The target is a cysteine proteinase inhibitor from flowering plants (Mesangiospermae).

Target sequence, possibly a single domain, whose residues appear below without a prefix: MAEANGERPARKLGGVRDAPAGRENDLEAIELARFAIAEHNSKTNAMLEFERLVKVRQQVVAGTMHHFTVEVKEAGGAKKLYEAKVWEKVWENFKQLQSFEPVGDAAAA

Starting antibody Fv, numbered sequentially along the heavy (H:) and light (L:) chains: VH: EVKLEESGGGLVQPGGSMKLSCVASGFTFSGVAINWVRQSPEKGLEWVAEIQIYFYGDVTYYAESVKGRFTISSDKSKRSVYLQMNNLRAEDTGIYFCSLMNKNSGYWGQGTLVTVSS VL: QAVVTQESALTTSPGETVTLTCRSSTGAITTSNVANWVQEKPDHLFTGLIGGISNRTPGVPARFSGSLIGDKAALTITGAQTDDEAIYFCALRTEFYWVFGGGTKLTVL

This is the structural model for those sequences.
């Protein structure tokens, strides 16, 4: 595992678990998902726009690894699904985008 | 004003069970870590368990000495954290504190005495 | 198996400056660590003084300050008062839990 700026990647203690149904509507979850998109846009000079939070999963690490499936609108208007990983340590008021990867097109409607 | 108030302590025999409660006020009861810490003359202050309270589910950690016997939980509607203690042993005797500790602050309740004795 | 070590006892006088220290068996305490200070007065009255090395809990008098001195966390009381006579504990955050020191009994004569 690579280190940067003295911070080590989160150590995993377990697998990824689904959050209870309906958590994708929680304002705190959406706020973290928006944080992930903003960090991604800043790092990559992208202009993704939040559309909706599709799925929330959780993984126990030192703290919590939030796994968000988000629908975003790309600059050309296409809607895409991404998975974002956000590491949070609440006793430190710490959060950090760990990854932001495409997972496919939005579900057919 | 942050306030934590423990209750539920008392006398119990070895092998018995007891549930402690901690009622919290004065802060947002989400995105926080609440700890149970106990004090005894033999061991001083000893961390027991932590619950990290999130919007979609809580994360819990336990000291090795209590794992499998103790369960920490929360009820957001009551702004409460609980410690269910099963199969109690003499070495579990102590004053149990509910504490909000983080890199910016530390808040402690008044403690509740648990005595495990025949 | 981190062990946190503190002076067992210190004596000071009203108006003096006194420094208590906190050492970790696992290595130097640095700005990347969270180390808290807690005051115990009779009857088991605990007051959190310092969070995260140097952050004063709201309402704690300014005479209490936290810092790093070499590889240790330190609590300094500038202008000690007679009611500062107490036991002072250091609490160090590991990745998953807190470890407490044995406490320093401060006498103010």
């Amino acid at each position: 595992m690579a280190e940067a700026n003295g911070e080590r990647p989160a150590r995993k203690l377990g697998g990824v678990r689904d959050a209870p149904a309906g958590r994708e509507n929680d304002l705190e979850a959406i706020e973290l998902a928006r944080f992930a998109i903003a960090e991604h846009n800043s790092k990559t000079n992208a202009m993704l726009e939040f559309e909706r939070l599709v799925k929330v999963r959780q993984q126990v690490v030192a703290g919590t690894m939030h796994h968000f499936t988000v629908e975003v609108k790309e600059a050309g208007g296409a809607k895409k699904l991404y998975e974002a990983k956000v590491w949070e340590k609440v006793w430190e008021n710490f959060k950090q985008l760990q990854s932001f990867e495409p997972v496919g097109d939005a579900a057919a409607a | 004003e942050v306030k934590l108030e423990e209750s539920g302590g008392g006398l119990v025999q070895p092998g018995g069970s007891m549930k402690l409660s901690c009622v919290a006020s004065g802060f947002t009861f989400s995105g926080v870590a609440i700890n149970w810490v106990r004090q005894s003359p033999e061991k001083g202050l000893e961390w027991v368990a932590e619950i990290q309270i999130y919007f979609y589910g809580d994360v819990t950690y336990y000291a090795e000495s209590v794992k499998g016997r103790f369960t920490i939980s929360s009820d957001k509607s009551k702004r409460s954290v609980y410690l269910q203690m099963n199969n109690l042993r003499a070495e579990d005797t102590g004053i149990y504190f509910c504490s909000l500790m983080n890199k910016n602050s530390g808040y402690w309740g008044q403690g509740t005495l648990v005595t495990v004795s025949s | 198996q981190a062990v946190v070590t503190q002076e067992s006892a210190l004596t000071t006088s009203p108006g003096e400056t006194v420094t208590l220290t906190c050492r970790s068996s696992t290595g130097a305490i640095t700005t990347s660590n969270v180390a808290n200070w807690v005051q115990e007065k009779p009857d088991h009255l605990f007051t959190g003084l310092i969070g995260g090395i140097s952050n004063r809990t709201p309402g704690v008098p300014a005479r209490f300050s936290g810092s790093l001195i070499g590889d240790k966390a330190a609590l300094t009381i500038t202008g000690a008062q007679t009611d500062d006579e107490a036991i002072y504990f250091c609490a160090l955050r590991t990745e998953f839990y807190w470890v407490f020191g044995g406490g320093t009994k401060l006498t103010v004569l």

Every verdict on binding, like every structure, comes from a prediction of the interface and not from measurement.

## Trial 1: H:Val32 and L:Phe96

H:p.Val32Ala + L:p.Phe96Tyr changes a valine that grazes Val90 and a phenylalanine resting on Leu13 and Ala62. The predicted effect is negative, so the starting design remains the incumbent. Both replacements keep those contacts, leaving the loss unexplained.

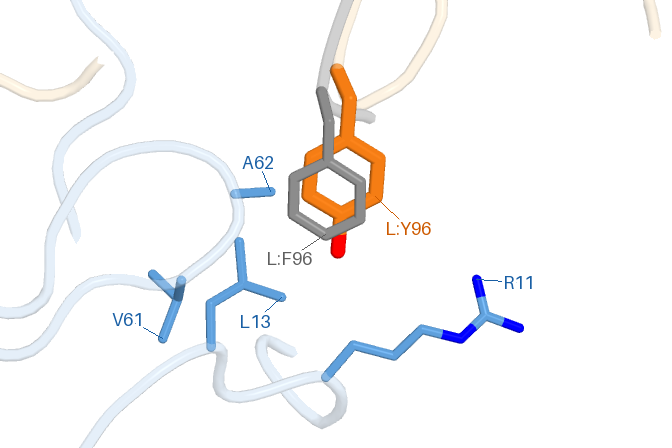
L:p.Phe96Tyr beside Arg11, Leu13, Val61 and Ala62, with the old side chain gray, the new one orange and target residues blue. Dashes in these pictures mark polar contacts in a single prediction; only those that persist from model to model count as bonds in the text.

## Trial 2: H:Gly57 and H:Asp58

H:p.Gly57Leu + H:p.Asp58Pro alters two CDR-H2 residues: the glycine brushes Gln58, and the aspartate has no stable contact. The pair is predicted to improve binding and becomes the incumbent. H:Leu57 packs against Arg17 and makes a backbone hydrogen bond to Gln58, while H:Pro58 just reaches Arg17. Added packing and a stiffer loop may outweigh the loss of H:Tyr54's hydrogen bond to Thr64.

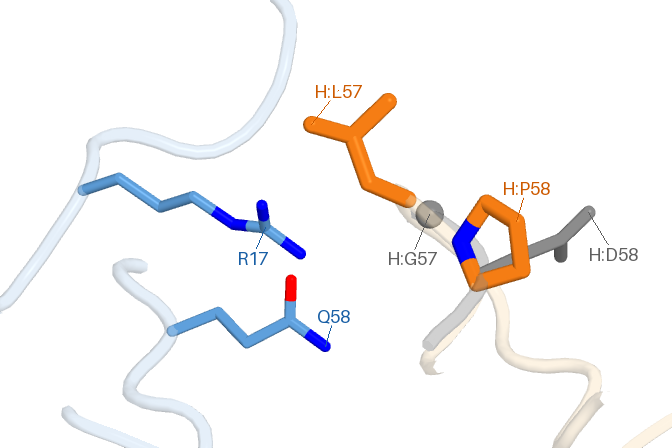
H:p.Gly57Leu + H:p.Asp58Pro with Arg17 and Gln58.

## Trial 3: H:Tyr56 and L:Phe96

In H:p.Tyr56Phe + L:p.Phe96Thr, the tyrosine being replaced lies against Ala19, Val56, Gln58 and His66, and hydrogen-bonds to that histidine. L:Phe96 covers Arg11, Leu13 and Ala62. The predicted effect is negative. H:Phe56 loses Val56 and His66 and shifts toward Asp18 and Pro20, while L:Thr96 holds no steady contact. Either the missing hydroxyl or the missing ring could be responsible.

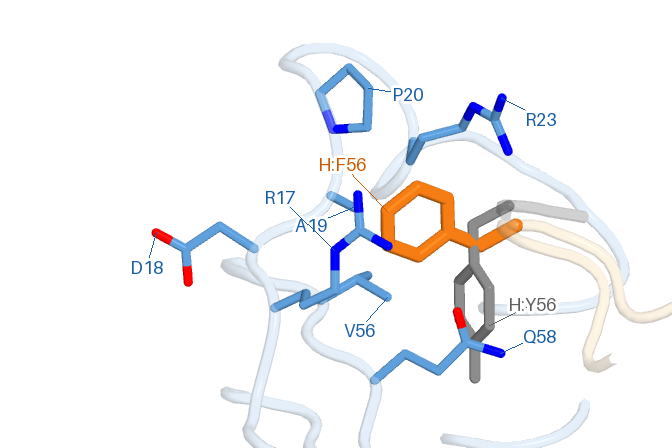
H:p.Tyr56Phe near Asp18, Ala19, Pro20, Val56 and Gln58.

## Trial 4: H:Tyr54 and H:Asn104

H:p.Tyr54Val + H:p.Asn104Thr replaces a ring lying across Thr64, His66 and Val90 and an asparagine at the edge of Asn93. This is predicted to impair binding. H:Val54 only skims the target and H:Thr104 loses touch with it. Valine is probably too short to cover this surface, though its effect is not isolated.

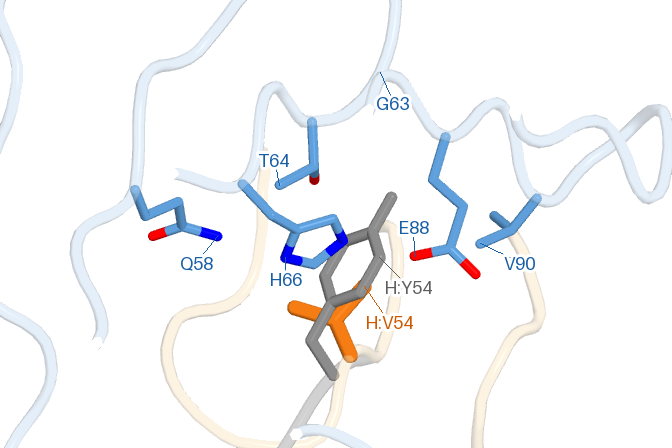
H:p.Tyr54Val with Gln58, Thr64, His66 and Val90.

## Trial 5: H:Phe55 and L:Phe96

H:p.Phe55Trp + L:p.Phe96Tyr enlarges two rings. H:Phe55 sits among Asp26, Glu28, Ala29, Leu32, His66 and Phe68, and L:Phe96 against Arg11, Leu13 and Ala62. The predicted effect is neutral, and the incumbent stays. Both rings keep their partners, L:Tyr96 hydrogen-bonds to Arg11, and H:Leu57 and H:Pro58 gain contacts with Pro20 and Arg17. Extra contacts evidently need not add up to a gain.

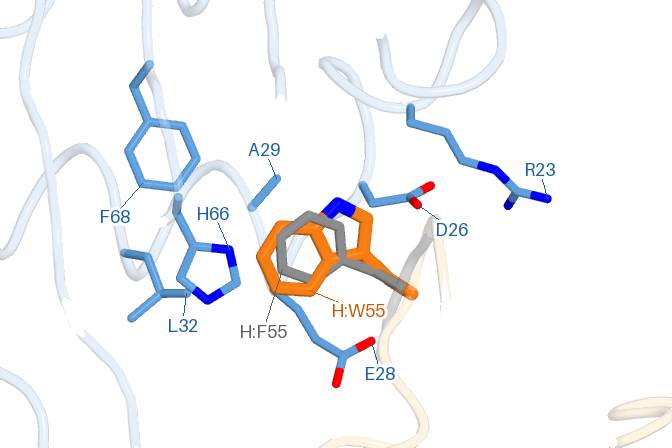
H:p.Phe55Trp among Arg23, Asp26, Glu28, Ala29, Leu32, His66 and Phe68.

## Trial 6: L:Val34

L:p.Val34Asn puts a polar amide where a CDR-L1 valine leans on Glu92. Predicted binding is essentially unchanged, and the mutation is not kept. L:Asn34 touches Trp91 and Glu92 only lightly, suggesting that the valine's packing contributes little.

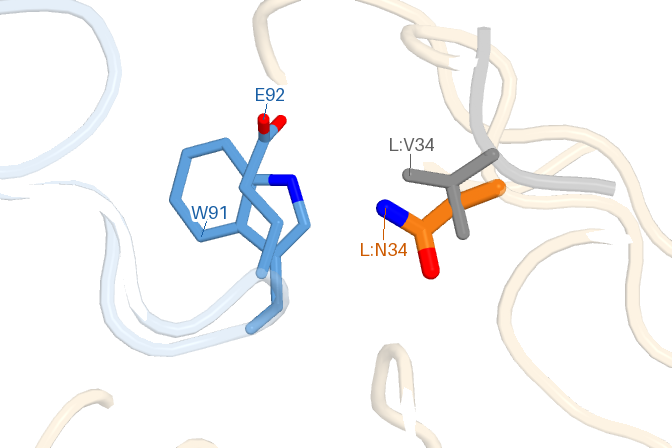
L:p.Val34Asn beside Trp91 and Glu92.

## Trial 7: H:Leu57 and L:Val34

H:p.Leu57Tyr + L:p.Val34Arg adds bulk where the leucine meets Arg17 and Gln58 and the valine meets Glu92. The predicted effect is strongly negative. The complex cannot be modelled reliably, so crowding at either site is only a guess.

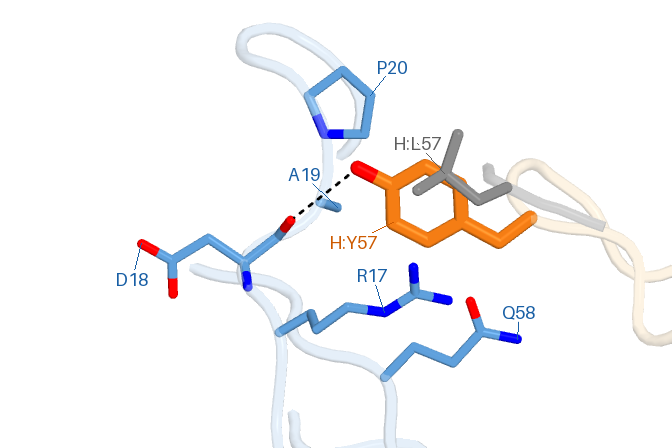
H:p.Leu57Tyr, shown with Arg17, Ala19, Pro20 and Gln58.

## Trial 8: H:Val32 and H:Tyr54

H:p.Val32Tyr + H:p.Tyr54Gln installs a ring at the margin of Val90 and removes the one covering Thr64, His66 and Val90. The combination is predicted to impair binding severely. H:Tyr32 still only grazes Val90. H:Gln54 hydrogen-bonds to Thr64 but gives up the packing, and H:Phe55 loses Phe68. Alongside trial 4, this suggests that H:54 needs a broad ring more than a polar bond.

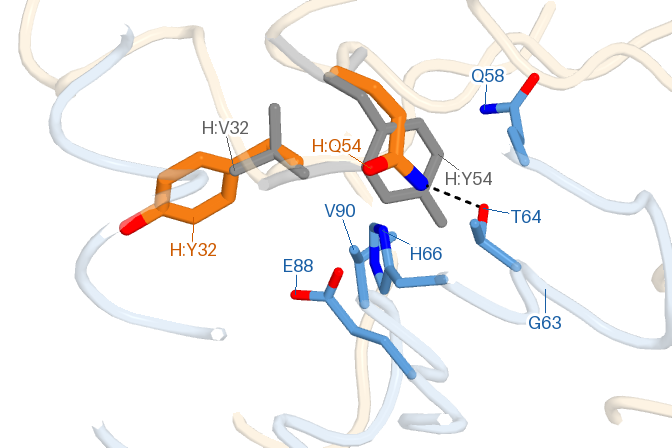
H:p.Val32Tyr + H:p.Tyr54Gln near Thr64, His66, Glu88 and Val90.

## Trial 9: H:Phe55

H:p.Phe55Trp now comes alone, at the ring wedged between the helix bearing Glu28, Ala29 and Leu32 and the strand bearing His66 and Phe68. The predicted effect is positive, making this the incumbent. H:Trp55 keeps the old contacts and also packs against Arg23, while H:Leu57 reaches Pro20 and the H:Pro58 backbone hydrogen-bonds to Arg17. The larger indole seems to fill the site better, and L:Tyr96 probably cancelled that benefit in trial 5.

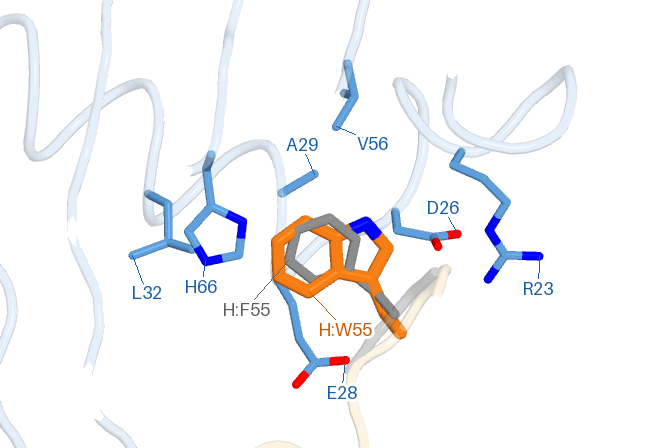
H:p.Phe55Trp with Arg23, Asp26, Glu28, Ala29, Leu32 and His66.

## Trial 10: L:Glu95

L:p.Glu95Gln neutralizes a CDR-L3 glutamate that forms a salt bridge with Arg11. It is predicted to impair binding. L:Gln95 packs against Ala62, but the bridge is gone. Because the two side chains are nearly the same size, charge is the likely cause.

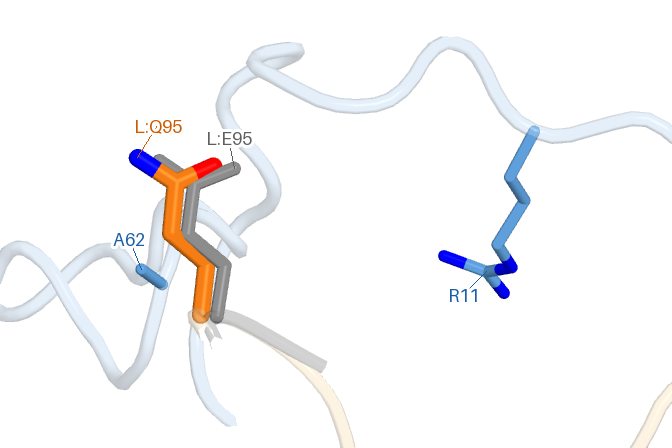
L:p.Glu95Gln beside Arg11 and Ala62.

## Trial 11: H:Gly31 and H:Val32

H:p.Gly31Ser + H:p.Val32Met enlarges two CDR-H1 residues that hardly reach Val90. The predicted effect is negative. Both stay peripheral, with H:Ser31 also brushing Glu88, so the contacts offer no clear reason.

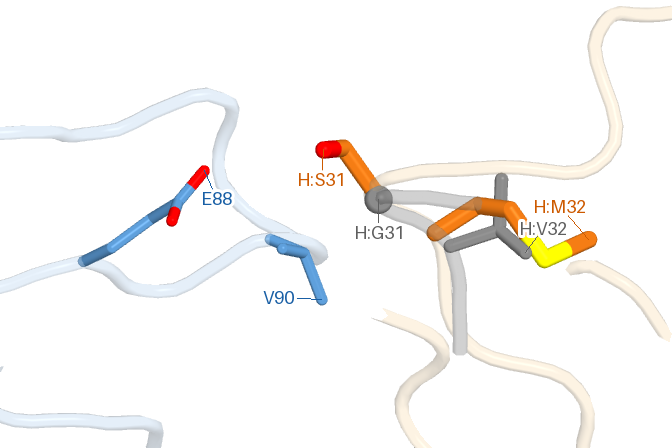
H:p.Gly31Ser + H:p.Val32Met near Glu88 and Val90.

## Trial 12: H:Gly31 and L:Glu95

H:p.Gly31Arg + L:p.Glu95Asp gives the glycine near Val90 a long, basic side chain and shortens the acid paired with Arg11. Together they are predicted to improve binding, and both join the incumbent. H:Arg31 packs against Leu32 and forms a salt bridge with Glu88, despite the nearby positive charge of Lys95. L:Asp95 keeps the Arg11 bridge and contacts Ala62, and H:Trp55 gains a hydrogen bond to the Arg23 backbone. The new charge pair is a plausible reason, but neither mutation is tested alone.

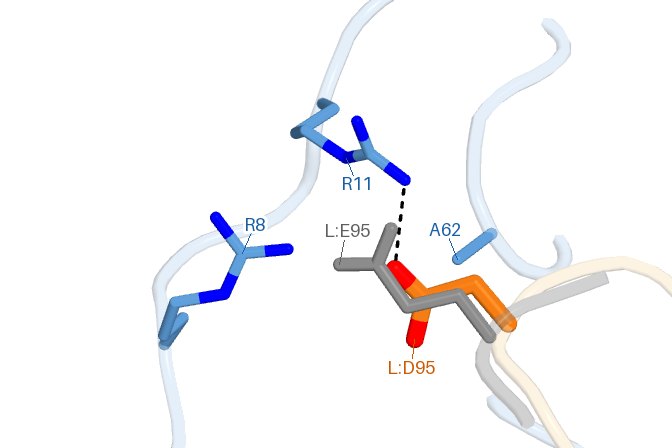
L:p.Glu95Asp with Arg8, Arg11 and Ala62.

## Trial 13: H:Leu57

H:p.Leu57Glu introduces an acid where leucine now touches Arg17, Ala19, Pro20 and Gln58. The predicted effect is negative. H:Glu57 keeps the backbone bond to Gln58 but packs only against Arg17, without a salt bridge, and H:Trp55 loses its newest hydrogen bond. Despite the arginine, this patch appears to prefer nonpolar packing.

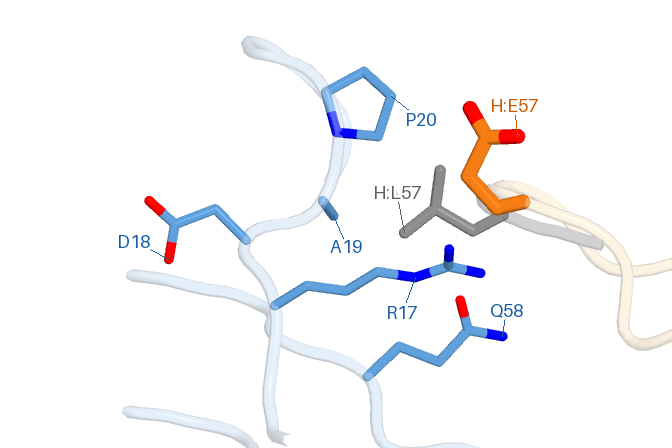
H:p.Leu57Glu near Arg17, Ala19, Pro20 and Gln58.

## Trial 14: H:Ala33 and H:Tyr56

H:p.Ala33Phe + H:p.Tyr56Ile changes an alanine on the fringe of Val90 and the tyrosine spanning Ala19, Arg23, Val56, Gln58 and His66. Predicted binding falls sharply. No trustworthy binding pose emerges. Isoleucine cannot supply the hydrogen bond to His66, and phenylalanine may not fit at H:33, but both explanations are speculative.

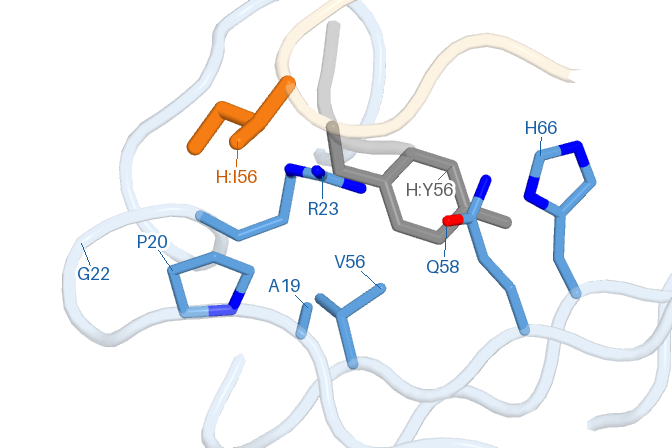
H:p.Tyr56Ile, shown with Ala19, Arg23, Val56, Gln58 and His66.

## Trial 15: H:Trp55

H:p.Trp55Gly removes the indole nestled among Arg23, Asp26, Glu28, Ala29, Leu32, His66 and Phe68. The mutation is predicted to impair binding greatly. Of this residue's contacts, only its backbone hydrogen bond to Arg23 survives. With no second mutation involved, the result points to the side chain as a major anchor, although glycine may also loosen the loop.

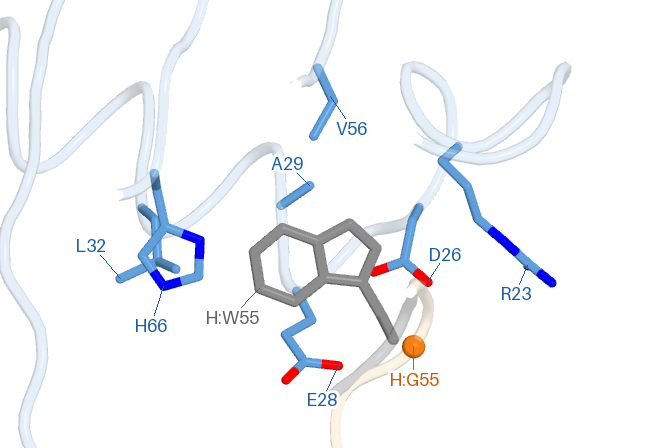
H:p.Trp55Gly among Arg23, Asp26, Glu28, Ala29, Leu32 and His66.

## Trial 16: H:Tyr56 and L:Arg93

H:p.Tyr56Asn + L:p.Arg93Met replaces the tyrosine bonded to His66 and an arginine lying against Trp91. The predicted effect is heavily negative. L:Met93 still packs against Trp91, whereas H:Asn56 keeps Ala19 and hydrogen-bonds to Gln58 but loses Arg23, Val56 and His66. Its neighbors H:Trp55 and H:Leu57 also shed contacts. The missing tyrosine looks the likelier cause, though the arginine's charge could matter too.

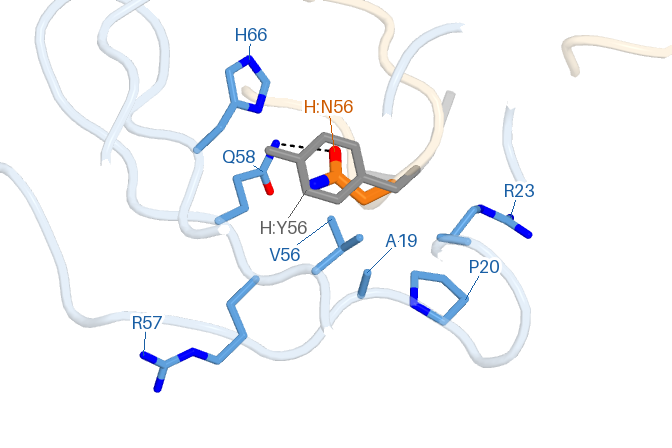
H:p.Tyr56Asn with Ala19, Arg23, Val56, Gln58 and His66.

## Trial 17: H:Tyr56 and L:Ser32

H:p.Tyr56Asp + L:p.Ser32Trp changes the same tyrosine, with its reach from Ala19 to His66, and a serine with no lasting target contact. This pair is predicted to impair binding by a wide margin. H:Asp56 touches only Pro20, and L:Trp32 finds no partner. H:Arg31 gains a salt bridge with Glu31, but H:Ser30 and H:Trp55 each lose a hydrogen bond. A short acid probably cannot stand in for the ring and its hydroxyl.

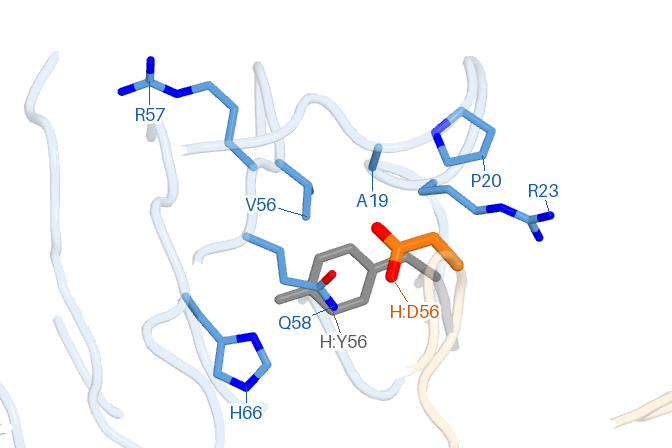
H:p.Tyr56Asp near Ala19, Pro20, Arg23, Val56 and His66.

## What the predictions favor

The best design is the incumbent from trial 12, carrying H:p.Gly31Arg + H:p.Phe55Trp + H:p.Gly57Leu + H:p.Asp58Pro + L:p.Glu95Asp. It has a confidently modelled interface and is predicted to bind far better than the starting design.

Its sequence: VH: EVKLEESGGGLVQPGGSMKLSCVASGFTFSRVAINWVRQSPEKGLEWVAEIQIYWYLPVTYYAESVKGRFTISSDKSKRSVYLQMNNLRAEDTGIYFCSLMNKNSGYWGQGTLVTVSS VL: QAVVTQESALTTSPGETVTLTCRSSTGAITTSNVANWVQEKPDHLFTGLIGGISNRTPGVPARFSGSLIGDKAALTITGAQTDDEAIYFCALRTDFYWVFGGGTKLTVL

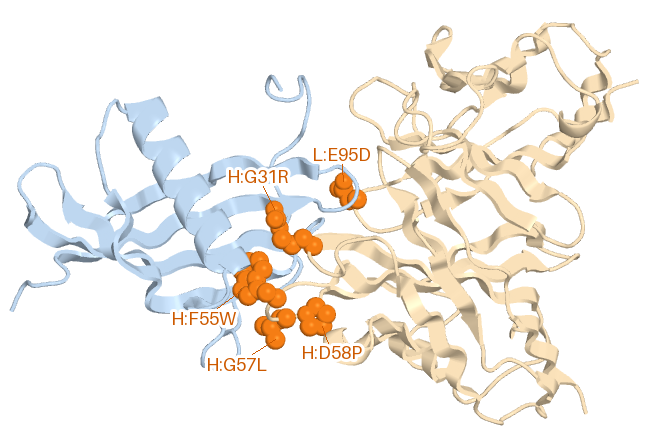
The final complex, with the target pale blue, the binder pale orange and side chains that differ from the start as orange spheres.

The predictions favor three aromatic residues in CDR-H2 around His66. Tyrosine at H:54 covers Thr64 and Val90, tryptophan at H:55 fills the space between helix and sheet, and tyrosine at H:56 supplies both packing and a hydrogen bond. Evidence is cleanest for H:55, since the other two change only alongside second mutations. Next to them, nonpolar leucine at H:57, introduced with proline at H:58, suits the stretch from Arg17 to Pro20.

Around that core, the models favor an acid at L:95 facing Arg11 and, less certainly, arginine at H:31 facing Glu88 and phenylalanine at L:96 over Leu13. H:Gln52, H:Asn102, H:Lys103 and L:Arg93 surround Trp91, while H:Ser30 and H:Lys76 engage Glu28, but none of these is tested individually.

The predictions argue against shrinking the CDR-H2 rings, placing an acid at H:57 or neutralizing L:95. Every trial that changes H:Val32 also fares worse, though never with that mutation alone.